User: The target is a GIY-YIG nuclease family protein from Bacteroidota, possibly a single domain of it.

Target sequence: MNCCYIIYSSKLKKFYTGITQENVENRIAMHNTSGYGNHYTSQGDDWTLFVVINCVSLSQAMKIEKHIKSMKSAQYIKNLQKYSEMRAKLLERYR

Starting minibinder: NNQEEFDDIVDRLEDIVEELQDRAEDMSPANRRRFQRLERVYERLMRRARRRPASAEDMKEFVKLIYKMDDAFAAALFSLKSRDQEEAEEQQQQ

This is the structural model for those sequences.
């Protein structure tokens, strides 16, 4: 499994873009616990999944992630979630 | 090919390390210590990558470091927000 994912925090009003070869829900859980200490602290962060782009390789996921981060645009991210053809174009461009 | 994939992995790792370095002075002490430990691992892996072609095991270590740096970055974002949250909490508590 390879994906580029985007998560959102309403506390921060910020998106964060990442990649994983593992279950994306596990990655989100790790993000929600890592900001306040080790495994014994309760979750303090409120990251939730916003969009997932399933990729055929880690390289494709990393290139898409880099592209999304370079846009520096929350509106681009919102559009990316909304319009599947935008995601399909990224998958084709970085195939 | 494996070399292209490895180059992409290294590029991604370099990018996130630079982002964390730019934010290091604003991190909490705990987050800064966490980043400093990861930075030492990064330097070791980069020195090894200059000496020899990456093995499959090397690539796994680099990807694992990307995940750890990614976790540290997400934590740093909340550390910066903590100043804003402290101000909001003071308004609510007082």
């Amino acid at each position: 499994m390879n994906c580029c994912y985007i998560i959102y925090s309403s506390k921060l009003k910020k998106f964060y873009t990442g990649i994983t070869q593992e279950n994306v829900e596990n990655r989100i859980a790790m993000h929600n616990t890592s900001g306040y200490g080790n495994h014994y602290t309760s979750q303090g962060d409120d990251w939730t999944l916003f969009v997932v782009i399933n990729c055929v390789s880690l390289s494709q996921a990393m290139k898409i992630e880099k592209h999304i981060k370079s846009m520096k645009s929350a509106q681009y991210i919102k559009n990316l979630q909304k319009y599947s053809e935008m995601r399909a174009k990224l998958l084709e461009r970085y195939r | 090919n494996n070399q292209e994939e490895f180059d992409d992995i290294v590029d991604r790792l370099e990018d996130i390390v630079e982002e964390l370095q730019d934010r290091a002075e604003d991190m909490s002490p705990a987050n800064r210590r966490r980043f400093q430990r990861l930075e030492r691992v990064y330097e070791r892996l980069m020195r090894r990558a200059r000496r020899r072609p990456a093995s499959a095991e090397d690539m796994k270590e680099f990807v694992k470091l990307i995940y750890k740096m990614d976790d540290a970055f997400a934590a740093a974002l909340f550390s910066l927000k903590s100043r804003d949250q402290e101000e909001a909490e003071e308004q609510q508590q007082q």

Model: All structures and outcomes here are computed predictions, not experimental measurements.

User: Is the variant with phenylalanine in place of the binder's Val63, tyrosine in place of Leu77 and asparagine in place of Lys81 predicted to enhance binding?

Model: No, predicted binding drops sharply. In the starting design, our baseline, Val63 and Leu77 on helix 3 rest against the target's Leu58 and Trp47, and Lys81, in the following loop, touches its Leu12. The variant has no reliable pose. The larger rings may crowd the interface, but no edit can be singled out.

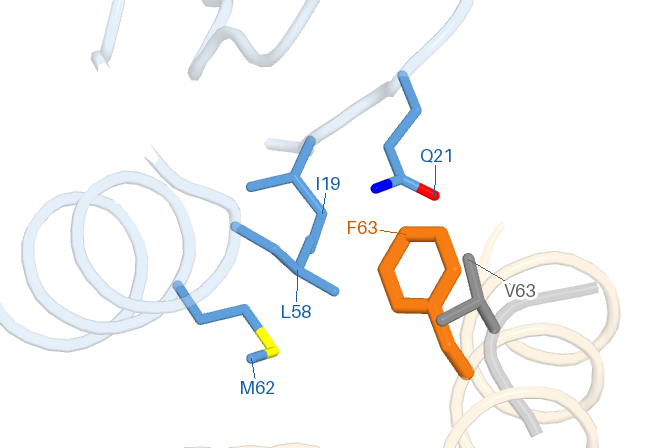
Phenylalanine in place of Val63 near the target's Ile19, Gln21, Leu58 and Met62, with the old side chain gray, the new one orange and target residues blue. The close-ups each come from a single predicted structure, whose polar contacts are dashed; only those that persist from model to model count as bonds in the text.

User: With phenylalanine in place of Arg12, glutamine in place of Asn31 and glutamine in place of Ala74, is the modelled binder stronger or weaker than the baseline?

Model: Much weaker, with no dependable pose. Arg12 on helix 1 lies against the target's Met62 and forms a salt bridge with its Glu65, which phenylalanine cannot do. Ala74 on helix 3 meets the target's His31, where glutamine may be too long. Asn31 on helix 2 has no lasting contact. The edits' effects cannot be separated.

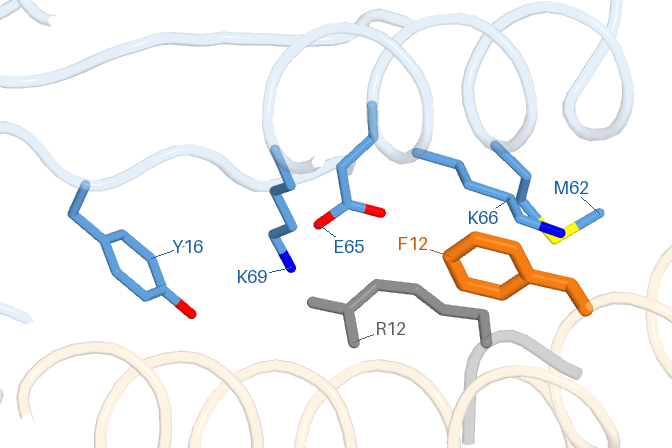
Phenylalanine in place of Arg12, with the target's Met62, Glu65, Lys66 and Lys69.

User: Does leucine in place of Asp8 give better predicted affinity?

Model: Yes, far better. Asp8 on helix 1 hydrogen-bonds to the target's Ser59, whereas leucine nestles against Ser59, Met62 and Lys63. Methionine and the stem of lysine offer a nonpolar surface, and covering it probably outweighs the hydrogen bond. The gain comes even though the binder's Asp70 loses its polar links to the target's Tyr5, Arg27 and His31. Leu8 joins the baseline.

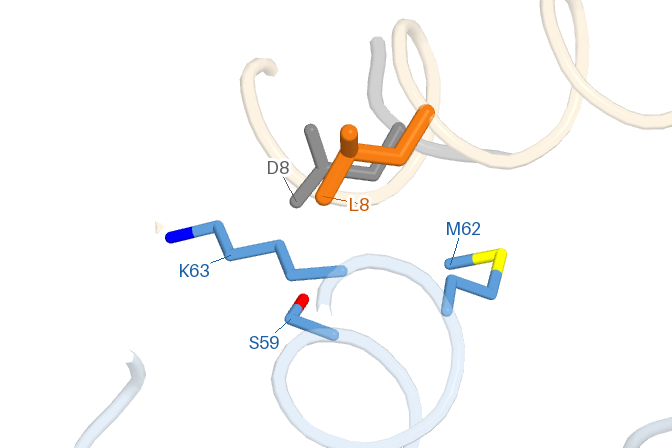
Leucine in place of Asp8, with the target's Ser59, Met62 and Lys63.

User: Do glutamine in place of Glu4, arginine in place of Phe73 and leucine in place of Phe78 leave predicted binding unchanged?

Model: No, it falls steeply, and no convincing pose emerges. In the baseline, Glu4 on helix 1 pairs with the target's Lys63. On helix 3, Phe73 leans on the target's Tyr16, and Phe78 on its Lys11, Leu12 and Asp45. Removing a salt bridge and both rings may be too much at once, though the share of each is unknown.

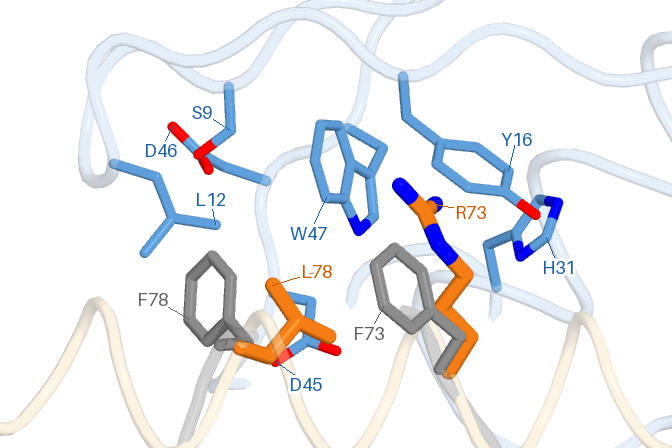
Leucine in place of Phe78 and arginine in place of Phe73, overlaid on the baseline pose near the target's Leu12, Tyr16, Asp45 and Trp47.

User: Is valine in place of Asp71 expected to enhance binding?

Model: Yes, predicted binding improves. Asp71 on helix 3 has a salt bridge to the target's Arg27 and a hydrogen bond to its His31. Valine trades these for packing against the target's Met30 and Ser34, and the binder's Ala74 now reaches the target's Trp47. A compact nonpolar group may suit this spot because it covers methionine without the cost of burying a charge. Val71 is carried forward.

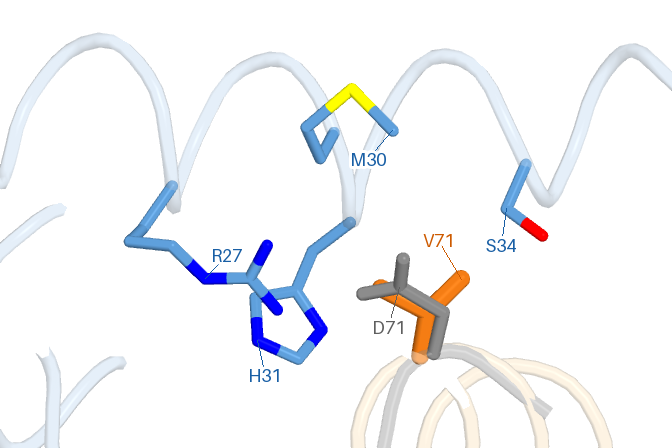
Valine in place of Asp71, with the target's Arg27, Met30, His31 and Ser34.

User: Does isoleucine in place of Lys81 make a stronger or weaker binder in the model?

Model: A far weaker one. In this baseline, the loop residue Lys81 hydrogen-bonds to the backbone of the target's Lys11. Isoleucine cannot, and settles against the target's Leu12 instead, while the binder's Glu5 gains contact with the target's Leu58. The lost bond may matter, or a branched side chain may suit the loop poorly.

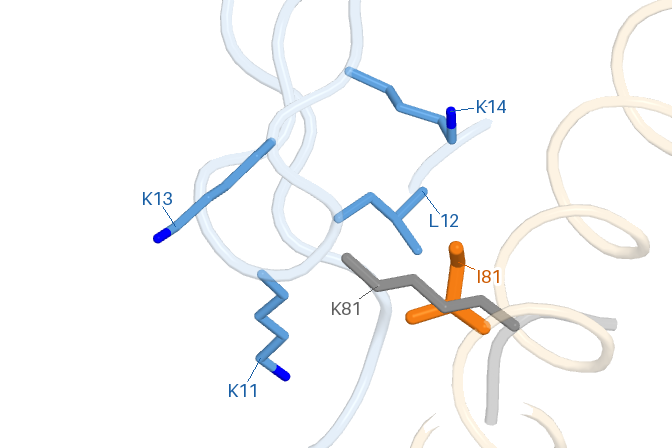
Isoleucine in place of Lys81, with the target's Lys11, Leu12, Lys13 and Lys14.

User: Does glutamate in place of Asp11 give better computed affinity?

Model: No, about equal. Asp11 on helix 1 has no persistent partner, and the longer glutamate reaches the target's Lys66 to form a salt bridge. Such pairs often add little when water competes for both charges, which may apply here. The baseline keeps Asp11.

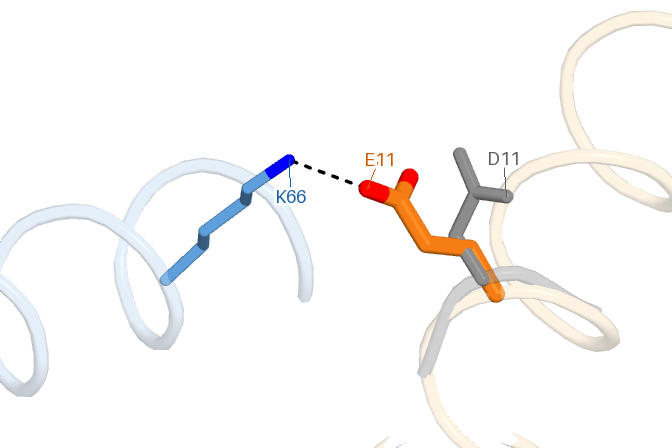
Glutamate in place of Asp11, with the target's Lys66.

User: Does phenylalanine in place of Val71 leave modelled binding unchanged?

Model: No, it goes down a long way. The ring keeps valine's contacts with the target's Met30 and Ser34 and adds His31 and Gly35. The binder's Ile66, Asp70 and Lys81 also pick up contacts. These additions do not explain the loss, but the ring may be too bulky, nudging helix 3 out of its best position.

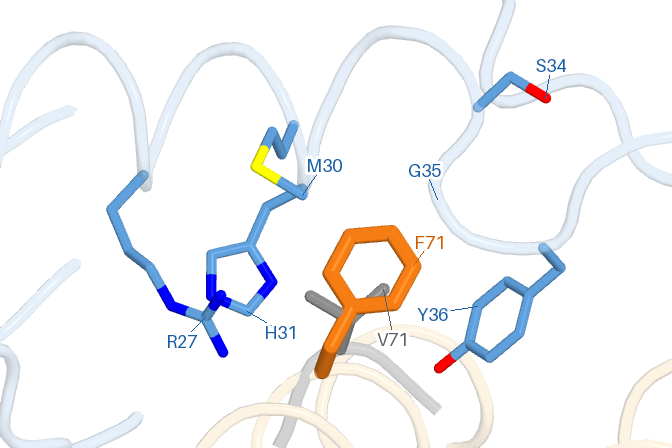
Phenylalanine in place of Val71, with the target's Met30, His31, Ser34 and Gly35.

User: Is the variant with glutamate in place of Asp11, threonine in place of Ala74 and arginine in place of Glu86 predicted to enhance binding?

Model: Yes, it is predicted to bind better. Thr74 keeps alanine's contacts with the target's His31 and Trp47, adds Tyr16 and hydrogen-bonds to His31. Glu11 again pairs with the target's Lys66, while position 86 on helix 4 has no stable contact before or after. The binder's Tyr67 also gains the target's Glu22, and Val71 gains His31.

Since Glu11 alone makes no clear difference, threonine is a plausible contributor, with a methyl for packing and a hydroxyl for histidine. No variant isolates it, however. All three edits enter the baseline.

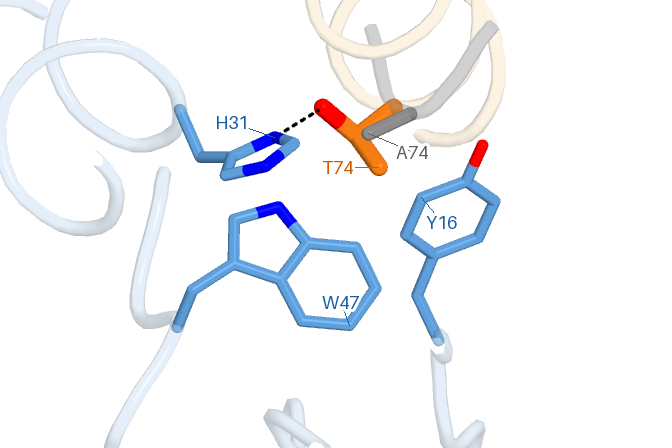
Threonine in place of Ala74, with the target's Tyr16, His31 and Trp47.

User: With glutamine in place of Glu4, glutamate in place of Arg12 and phenylalanine in place of Val71, is predicted binding stronger or weaker?

Model: Much weaker. Gln4 loses the salt bridge to the target's Lys63. Arg12 pairs with the target's Glu65 while sitting near its like-charged Lys69; Glu12 reverses this, pairing with Lys69 but facing Glu65. Phe71 gains the target's Arg27 and Gly35 but leaves Ser34, and the binder's Tyr67 and Glu5 lose contacts. Phe71 is already unfavorable alone, so the other edits are hard to judge.

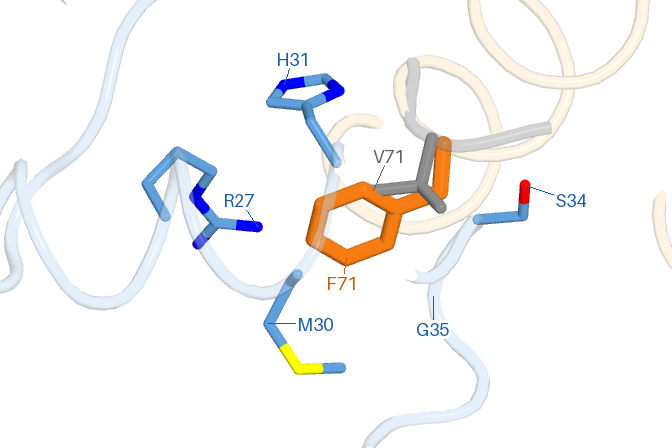
Phenylalanine in place of Val71, with the target's Arg27, Met30, His31 and Gly35.

User: Does threonine in place of Ser28 improve predicted affinity?

Model: No, it is about equal. This binder loop position makes no regular contact with the target as either residue, so the extra methyl presumably has nothing to cover. Ser28 stays.

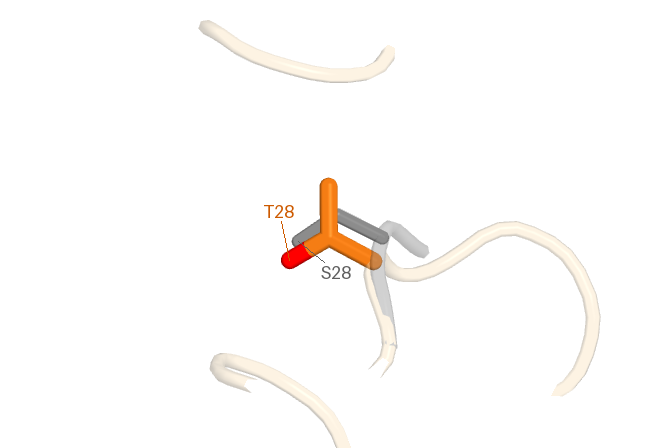
Threonine in place of Ser28, with no target residue close enough to draw.

User: Does methionine in place of the binder's Arg34 leave computed binding unchanged?

Model: Yes, essentially. Arg34 on helix 2 lies against the target's Ser34 and hydrogen-bonds to its backbone, whereas methionine only grazes that serine. The hydrogen bond therefore seems dispensable. The baseline retains arginine.

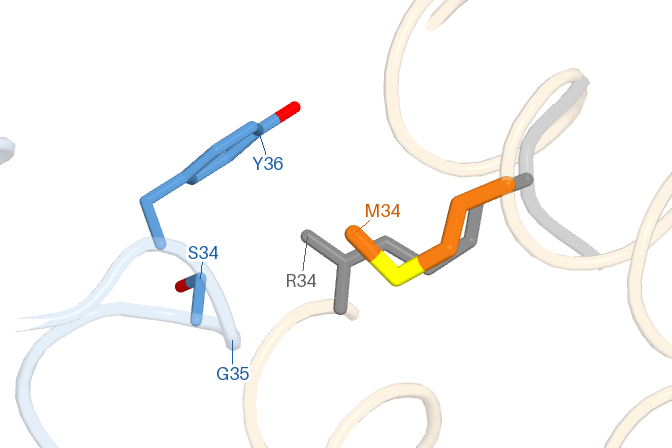
Methionine in place of the binder's Arg34, with the target's Ser34, Gly35 and Tyr36.

User: Are glutamine in place of Glu4, tryptophan in place of Ile9 and phenylalanine in place of Asp70 expected to enhance binding?

Model: No, predicted binding is greatly reduced, and the pose becomes uncertain. Besides Glu4's pairing with the target's Lys63, the baseline has Ile9 on helix 1 fitted against the target's Leu58 and Met62, and Asp70 on helix 3 hydrogen-bonded to its Tyr16. Tryptophan may overfill its space, and phenylalanine cannot make that bond. Any of the edits could be responsible.

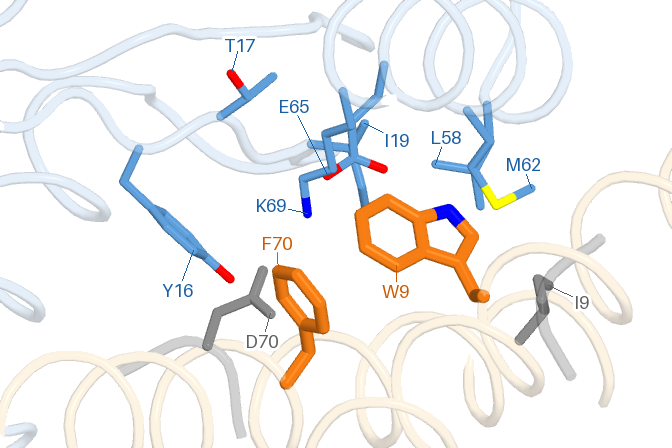
Phenylalanine in place of Asp70 and tryptophan in place of Ile9, overlaid on the baseline pose near the target's Tyr16, Leu58, Met62 and Glu65.

User: Is the variant with glycine in place of Glu25 a stronger or weaker binder in the model?

Model: Neither, it is about on par. Neither residue engages the target from this spot on helix 1. Glycine tends to destabilize helices, but no cost to binding is predicted here. Glu25 remains.

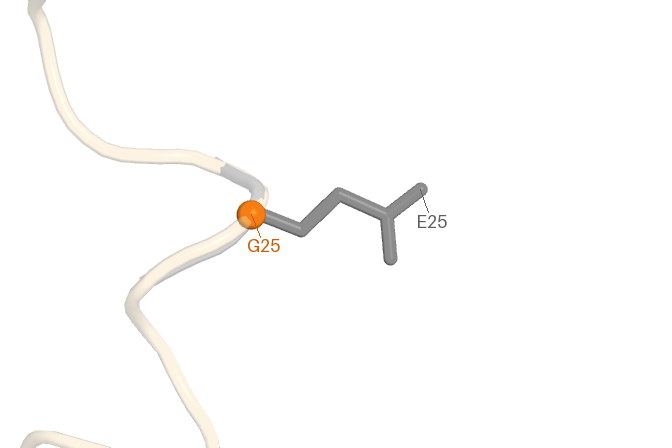
Glycine in place of Glu25, with no target residue near enough to show.

User: Does arginine in place of Phe78 give better predicted affinity?

Model: No, roughly the same. Phe78 spreads across the target's Lys11, Leu12, Gly44, Asp45 and Trp47, and arginine exchanges that packing for a salt bridge with Asp45. The binder's Tyr67 gains a hydrogen bond to the target's Thr20 and Leu77 reaches its Lys14, while Glu5 loses its bond to the target's Ser59. Gains and losses appear to cancel, and Phe78 stays.

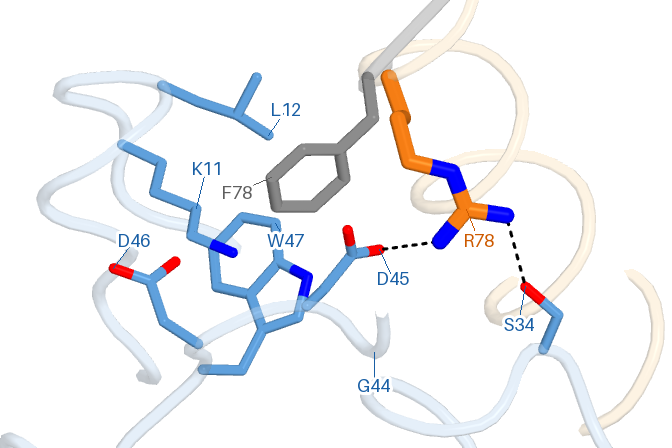
Arginine in place of Phe78, with the target's Lys11, Leu12, Asp45 and Trp47.

User: Does methionine in place of Asp70 leave predicted binding unchanged?

Model: No, it drops heavily, leaving no trustworthy pose. Methionine removes a negative charge near the target's Glu65, which might seem helpful, but it cannot match aspartate's hydrogen bond to the target's Tyr16. Together with the Phe70 variant, this suggests the position needs a short polar side chain. Asp70 is kept.

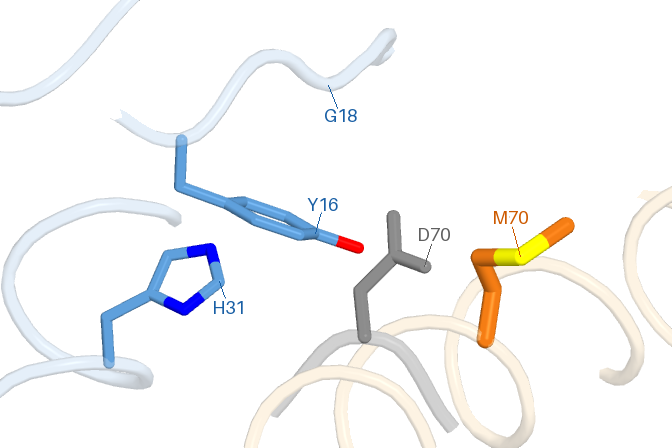
Methionine in place of Asp70, overlaid on the baseline pose near the target's Tyr16, Gly18 and His31.

User: Which design comes out best overall?

Model: The one carrying Leu8, Glu11, Val71, Thr74 and Arg86. It has a confidently modelled interface and is predicted to bind far better than the starting design.

Final sequence: NNQEEFDLIVERLEDIVEELQDRAEDMSPANRRRFQRLERVYERLMRRARRRPASAEDMKEFVKLIYKMDVAFTAALFSLKSRDQREAEEQQQQ

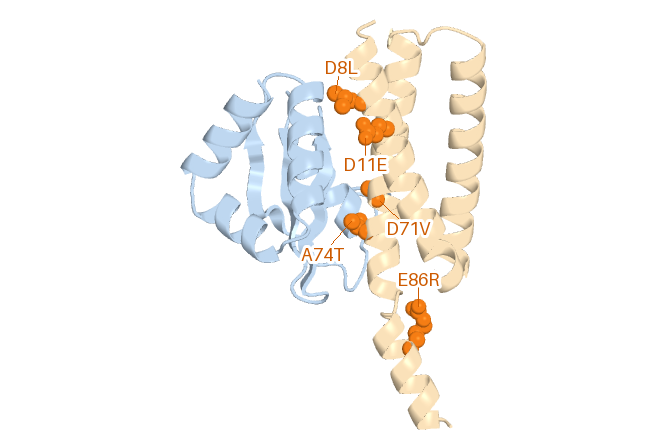
The final complex, with the target pale blue, the binder pale orange and side chains that differ from the start as orange spheres.

User: What does this target want from a binder?

Model: The predictions favor moderately sized nonpolar side chains at key spots on helices 1 and 3. The clearest evidence is for leucine at binder position 8, against the target's Met62 and Lys63, and valine at 71, against its Met30. Ile9 extends the first patch, while Tyr67, Phe73 and Leu77 pack along the target from helix 3, though none is tested alone.

Among polar residues, the predictions favor Asp70 facing the target's Tyr16, Lys81 in the loop and, less certainly, Thr74 beside the target's His31. Glu4 and Arg12 complement the target's Lys63 and Glu65, but their individual value is unresolved. Binder position 78 accepts phenylalanine or arginine, and the edits at 11, 25, 28 and 34 make little difference alone.

The edits to avoid, on these predictions, are phenylalanine at 71, methionine at 70 and isoleucine at 81. Nonpolar packing appears to help where the side chain fits and displaces no important hydrogen bond.